The target was a glutaredoxin domain-containing protein from the Microgenomates group.

Target sequence: MVTIYQGEWCPYCKHVRDWIAENLNDIPLVFISVPHDRSERIKLKEISGQVFVPTLIDEETKTIIPDDDDKIIEYLSKKFRDKSPESRDKEFKEGDSRSIT

Starting antibody Fv, numbered sequentially along its heavy (H:) and light (L:) chains: VH: DVQLQESGPSLVKPSQTLSLTCSVTGDSISTDEWSWIRKFPGNRLEYMGYVDEGDNTDYNPSLKSRISITRDTSKNQYYLDLNSVTTEDTATYYCANLRRGYWGQGTLVTVSA VL: DIVLTQSPATLSVTPGNSVSLSCRASQSVSSLLHWYQQKSHESPRLLIKFASTRLSGIPSRFSGSGSGTDFTLSINSVETEDFGMYFCQQRVSELYTFGGGTKLEIK

The two are predicted to dock like this:
């Protein structure tokens, strides 16, 4: 089970949520909303040793990724996208204008 | 492109209040955490504090009795007030969003009689 | 408070050689340590976030490593524009702290 501690107001949490919505549509994930006041994030601090969000916890792999939206996305991509039948079906691409910039 | 710009006096007399403004363009201060940092002569950096999207603040304990950080989201500005300054408060003051790595150009404030 | 101790205080190097800068934390900061460069007359520039993640636009000769209490910034084949101050910074506690800095200067 993968759990993501997050806040609705947090732009880095939004980055993770938006990436999930665009890339993992059929994957069940648990989201836990934290209090806005960092001193009240008691469970997050107990589990991860810190209070910032987003924080990913994967109980299967005993992985904790604190406060790093880019690493969380990379982890989710490796765990779920490479094994998803949909990701293999979506691998047909553009390959057009050569990536000038 | 996000830009932060400090403004305020470059000279303040001892015992007065140092007041600075950070004007932000290209992003909204209505979210995230916005900080003040200062650099003393000799290149030591000191984190002063922040204001966040809920108007929560946290300040360096060494400054807590003298510092106030506030914001005005309608102007997209946030502010530093440092009371009862001494010559030891002479520094270059930066506004910053540390998570994103955005910094203002810095403004030198000299505290002198 | 988490104290960050940087060493050496000054590092003299001939361009083309490689260097490593150390940052040691007084207690674990997990991977929540960041590296800044500050050249003369410039604002600090974030180089490395979360110990090892290089920001977009930062040359590949910069790399970071470490977790817990011991962190290293490596510069492979130092270039003349790399001279200046380097600071580590932690974001684990409510009070963020900076290290005292390492001055990288030409030998």

All structures and effects were computed rather than measured, with each outcome drawn from a comparison of predicted interfaces.

## Round 1: H:Glu53

H:E53Q replaced a glutamate that lay against the target's Trp9 and His36 and hydrogen-bonded to both (target residues carry no prefix). As a result, predicted affinity decreased, and the starting antibody remained the working design. The glutamine still touched Trp9 and bonded to its backbone, but lost His36, suggesting that a carboxylate suited this site better than a neutral amide.

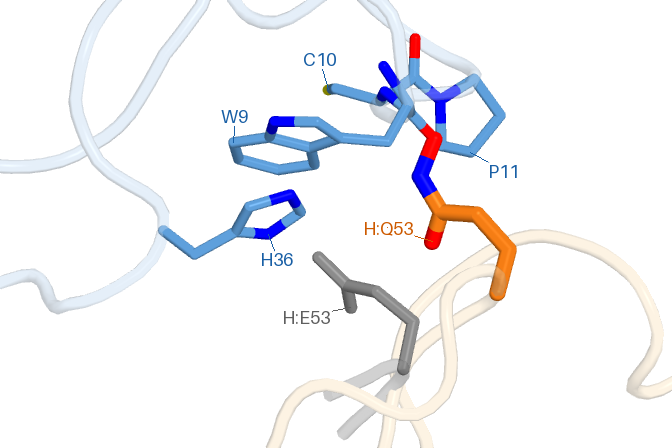
H:E53Q near Trp9 and His36, with the old side chain gray, the new one orange and target residues blue. In every panel, a dashed line is a polar contact in that particular model; some don't hold up in repeat predictions, and the text doesn't count them.

## Round 2: H:Glu33 and H:Glu53

H:E33Y + H:E53A replaced both the glutamate salt-bridged to Arg38 and the one beside Trp9 and His36. With this pair, affinity was expected to fall. The new side chains only grazed the target, and the antibody shifted. Losing the charge pair probably hurt, although the replacements were not tested separately.

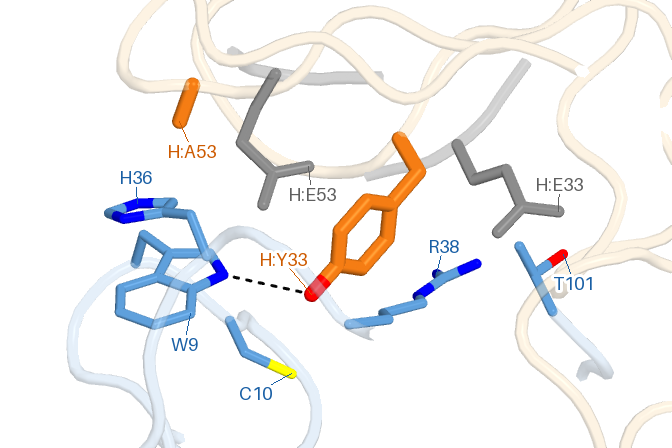
H:E33Y + H:E53A near the target's Trp9, His36 and Arg38.

## Round 3: H:Asp32, L:Ser30 and L:Arg91

H:D32E + L:S30K + L:R91G changed an aspartate against Pro11 and Tyr12, a serine grazing Pro66, and an arginine salt-bridged to Asp67. In the model, the antibody appeared far worse at binding. It could not be placed reliably on the target, so no contacts could explain the loss.

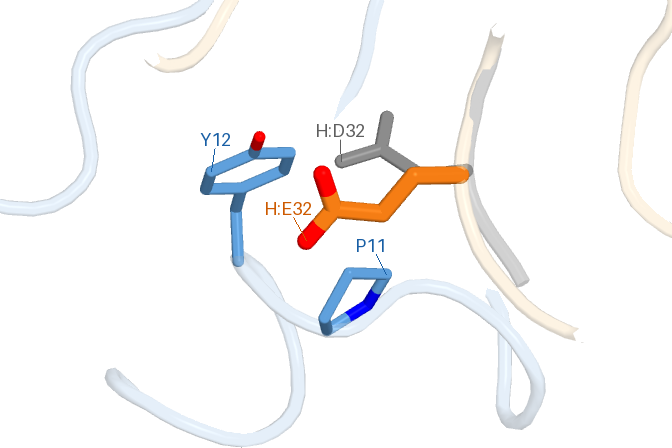
H:D32E near the target's Pro11 and Tyr12, with the variant laid onto the earlier pose.

## Round 4: L:Tyr96

L:Y96F removed the hydroxyl from a tyrosine that hydrogen-bonded to Arg38 and rested on Phe52. Predicted affinity held, and the working design kept its tyrosine. Phenylalanine preserved only the Phe52 contact, so the hydrogen bond seemed dispensable.

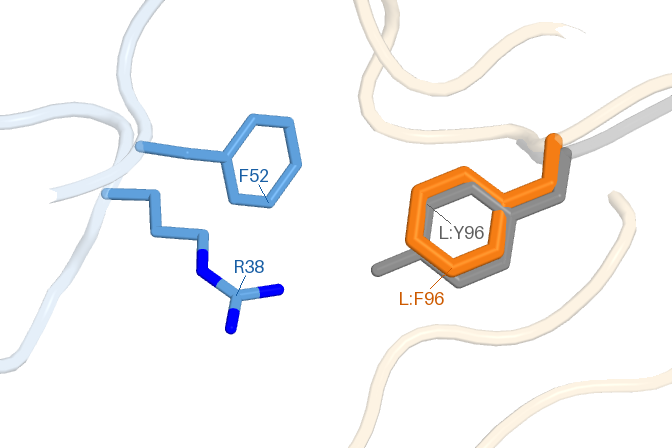
L:Y96F beside the target's Arg38 and Phe52.

## Round 5: H:Asn56

H:N56Y replaced an asparagine hydrogen-bonded to His36. Affinity was expected to increase, and this variant became the working design. The tyrosine lay against His36 and L:Glu94 met Arg38, although hydrogen bonds from H:Glu53 to His36 and from H:Arg100 to Tyr12 disappeared. A broad aromatic contact with the histidine may have outweighed those polar interactions.

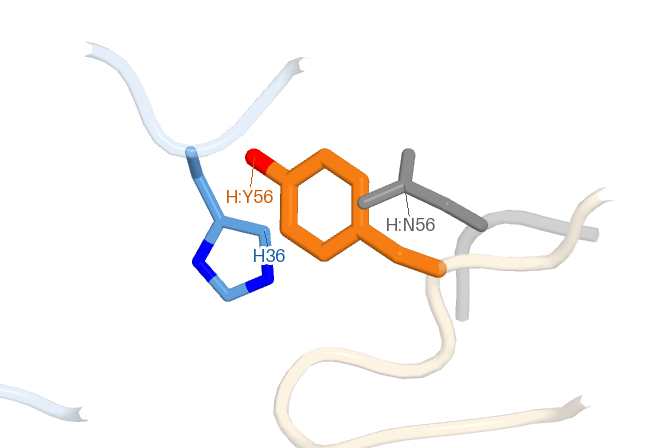
H:N56Y beside the target's His36.

## Round 6: L:Ser30 and L:Val92

L:S30Q + L:V92L lengthened the serine near Pro66 and a valine resting on Gln50. In the model, the pair appeared to improve binding, and both were carried forward. The glutamine hydrogen-bonded to the Ser48 backbone, while the leucine only brushed Gly49, Gln50 and Phe52. Elsewhere, H:Arg100 regained its bond to Tyr12 and L:Glu94 met Val51. Glutamine's longer reach plausibly helped, but its share was not isolated.

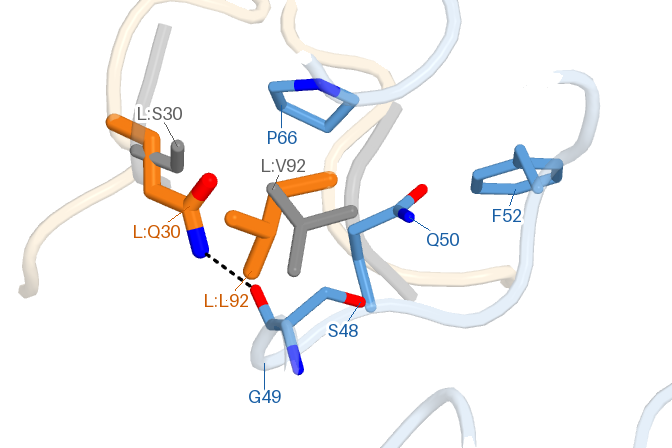
L:S30Q + L:V92L near the target's Ser48, Gln50 and Pro66.

## Round 7: H:Asp52, L:Leu32 and L:Leu92

H:D52N + L:L32F + L:L92N changed an aspartate hydrogen-bonded to His36, a leucine against Gln50 and Pro66, and the newly added leucine. As a result, predicted affinity dropped sharply. H:Asn52 bonded to the His36 backbone, and L:Asn92 made little contact. L:Phe32 extended onto Ser48 and Gly49, while L:Gln30 lost Ser48 and L:Phe50 lost Asp68. The larger ring may have displaced its neighbors.

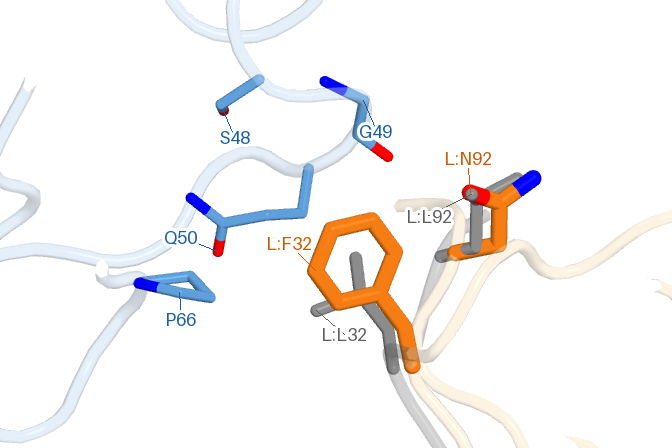
L:L32F + L:L92N near the target's Ser48, Gln50 and Pro66, with the old binder laid onto the new pose.

## Round 8: H:Arg99

H:R99H replaced an arginine that leaned on Tyr12, bonded to the Asp67 backbone, and formed salt bridges with Asp67 and Asp69. Affinity was expected to decrease. Histidine retained only Tyr12. Being shorter and mostly neutral, it was probably a poor partner for this acidic patch.

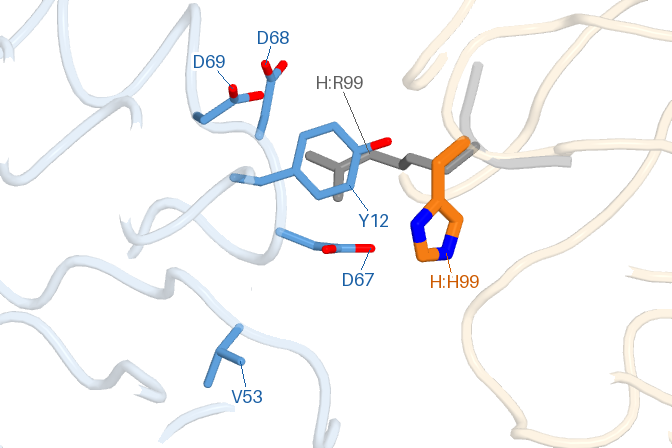
H:R99H near the target's Tyr12, Asp67 and Asp69.

## Round 9: H:Asp52, L:Gln30 and L:Lys49

H:D52S + L:Q30G + L:K49F replaced the hydrogen-bond partners of His36 and Ser48, along with a framework lysine salt-bridged to Asp70. Modelled binding appeared much worse. No dependable arrangement of the complex emerged, leaving the cause unresolved.

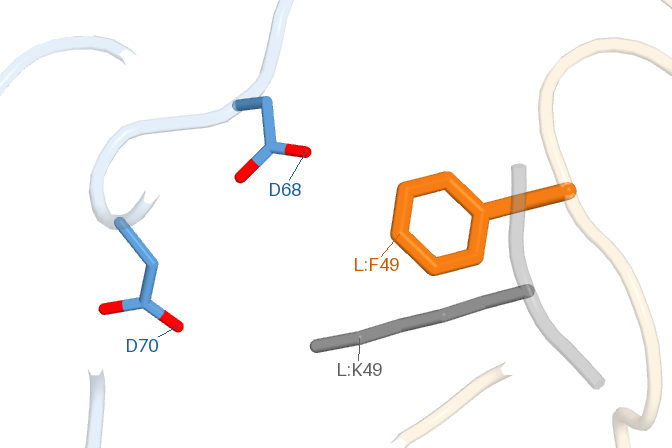
L:K49F near the target's Asp68 and Asp70.

## Round 10: L:Tyr96

L:Y96S removed the whole ring that contacted Arg38 and Phe52. Predicted affinity stayed about level, and the working design was unchanged. Serine made no lasting contact, while H:Arg99 settled against Asp67 and L:Glu94 left Arg38. Together with round 4, this suggested that the tyrosine contributed little despite sitting in the interface.

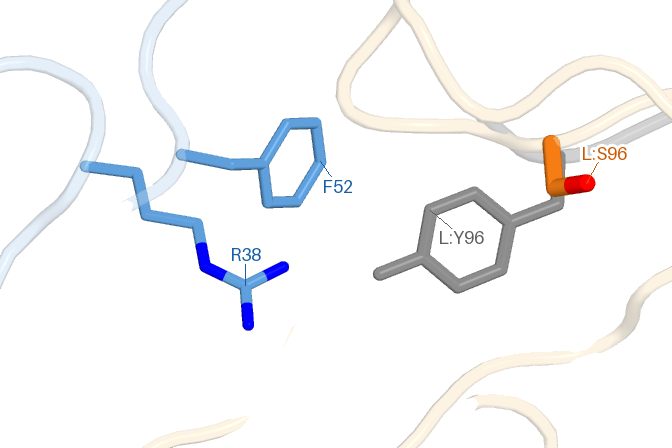
L:Y96S near the target's Arg38 and Phe52.

## Round 11: H:Asp52, H:Glu53 and L:Glu94

H:D52N + H:E53Q + L:E94N neutralized the acids that touched His36, Trp9, and Arg38 and Val51, respectively. Affinity was expected to decline. H:Asn52 lost the His36 bond, H:Gln53 stayed on Trp9, and L:Asn94 left Val51. Both L:Asn94 and H:Tyr50 gained hydrogen bonds to Arg38, but these perhaps could not offset the reduced negative charge around that arginine.

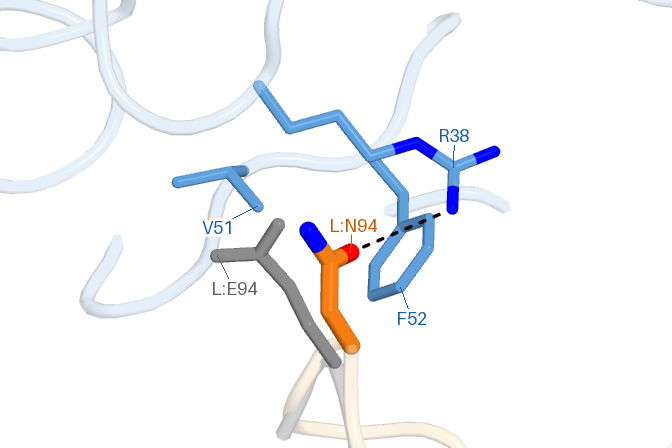
L:E94N near the target's Arg38, Val51 and Phe52.

## Round 12: H:Asp32, H:Asp52 and L:Lys49

H:D32E + H:D52N + L:K49H changed the aspartate on Pro11 and Tyr12, the aspartate bonded to His36, and the lysine paired with Asp70. In the model, the antibody appeared better at binding, and all three entered the working design. H:Glu32 kept the same contacts, including a hydrogen bond to Tyr12, while H:Asn52 only skimmed His36 and L:His49 had no stable partner. These contacts did not explain the gain. Both heavy-chain replacements had appeared in unfavorable combinations, a reminder that a group's outcome need not apply to each member.

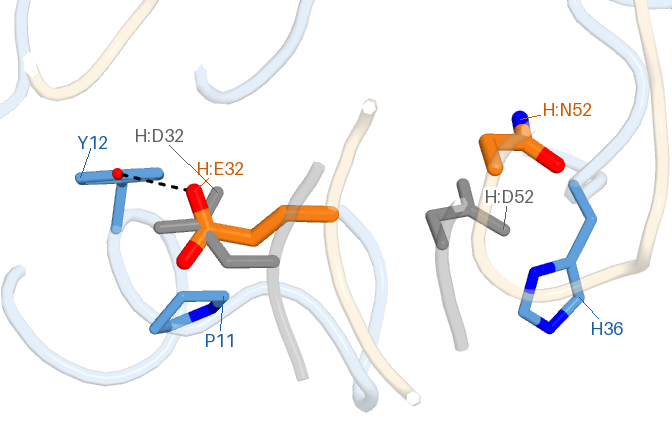
H:D32E + H:D52N near the target's Pro11, Tyr12 and His36.

## Round 13: H:Glu53 and L:Ser93

H:E53Q + L:S93I replaced the glutamate that bonded to Trp9 and touched His36, plus a serine grazing Phe52. As a result, predicted affinity fell steeply. The glutamine stayed against Trp9 but lost the hydrogen bond and His36. The isoleucine reached Lys45 and Gln50, while L:Glu94 lost Val51. Given round 1, the glutamine probably accounted for part of the loss.

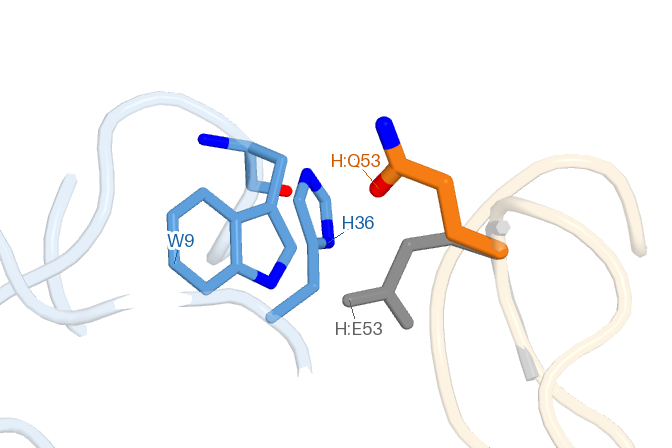
H:E53Q near the target's Trp9 and His36, with the old binder laid onto the new pose.

## Round 14: H:Tyr56, L:Glu94 and L:Tyr96

H:Y56R + L:E94V + L:Y96L replaced the tyrosine on His36 and Asp37, the glutamate on Val51, and the tyrosine by Arg38 and Phe52. Affinity was expected to weaken. H:Arg56 kept only His36, and the new light-chain residues made little contact. L:Arg91 engaged Phe52 and Asp67 but also came close to Arg38. Lost packing and repulsion between these arginines may both have contributed.

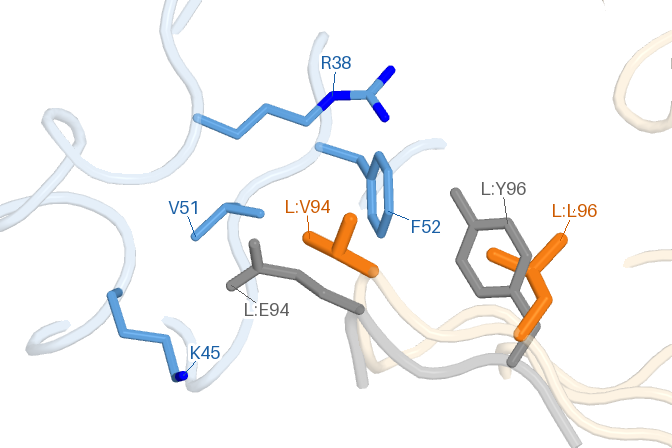
L:E94V + L:Y96L near the target's Arg38, Val51 and Phe52.

## Round 15: L:Leu32

L:L32K replaced the leucine resting on Pro66. In the model, it appeared to leave the antibody far worse at binding. Lysine gained a hydrogen bond to Gln50 and a salt bridge with Asp67, but gave up Pro66. The new bonds probably failed to repay the lost nonpolar contact and the cost of stripping water from a charge.

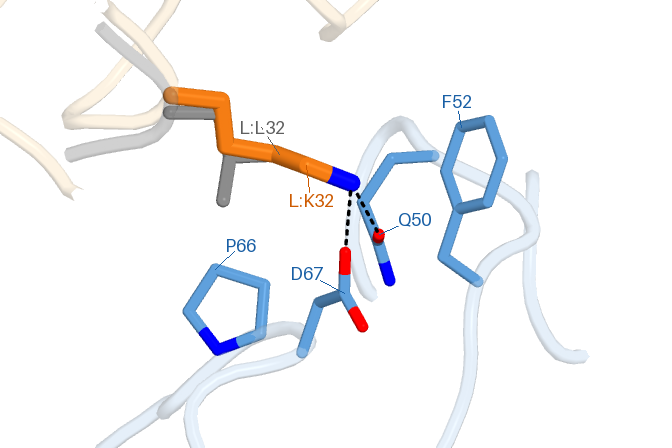
L:L32K near the target's Gln50, Pro66 and Asp67.

## What the predictions favored

The best design came from round 12 and was predicted to bind far better than the start. It carried H:D32E + H:D52N + H:N56Y + L:S30Q + L:K49H + L:V92L.

Final sequence: VH: DVQLQESGPSLVKPSQTLSLTCSVTGDSISTEEWSWIRKFPGNRLEYMGYVNEGDYTDYNPSLKSRISITRDTSKNQYYLDLNSVTTEDTATYYCANLRRGYWGQGTLVTVSA VL: DIVLTQSPATLSVTPGNSVSLSCRASQSVQSLLHWYQQKSHESPRLLIHFASTRLSGIPSRFSGSGSGTDFTLSINSVETEDFGMYFCQQRLSELYTFGGGTKLEIK

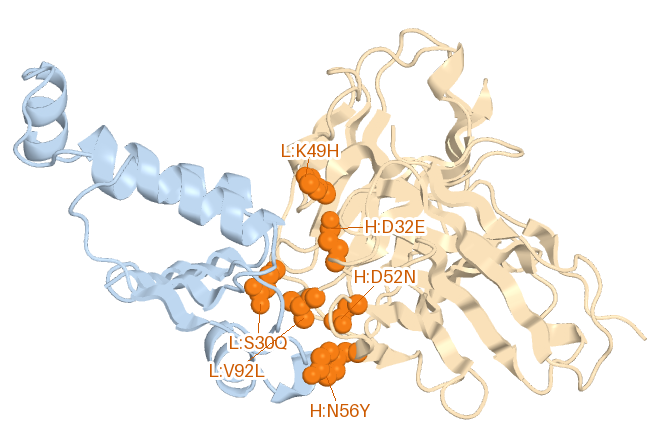
The final complex, with the target pale blue, the binder pale orange and side chains that differ from the start as orange spheres.

Single replacements gave the clearest lessons. The predictions favored a carboxylate at H:Glu53 beside Trp9 and His36, an aromatic ring at H:Tyr56 against His36, a long positive side chain at H:Arg99 for Asp67 and Asp69, and a moderately sized nonpolar one at L:Leu32 on Pro66.

Less direct evidence supported an acid at H:Glu33 facing Arg38 and a long polar side chain at L:Gln30 reaching Ser48. H:Glu32 and H:Arg100 held Tyr12, H:Tyr50 met Arg38, L:Phe50 covered Asp67 and Asp68, and L:Glu94 touched Val51, although none was tested alone. L:Tyr96 tolerated both phenylalanine and serine.

The predictions disfavored neutralizing H:Glu53, shortening H:Arg99 to histidine, and giving L:Leu32 a positive charge or, less certainly, a bulky ring, even when such changes brought new contacts.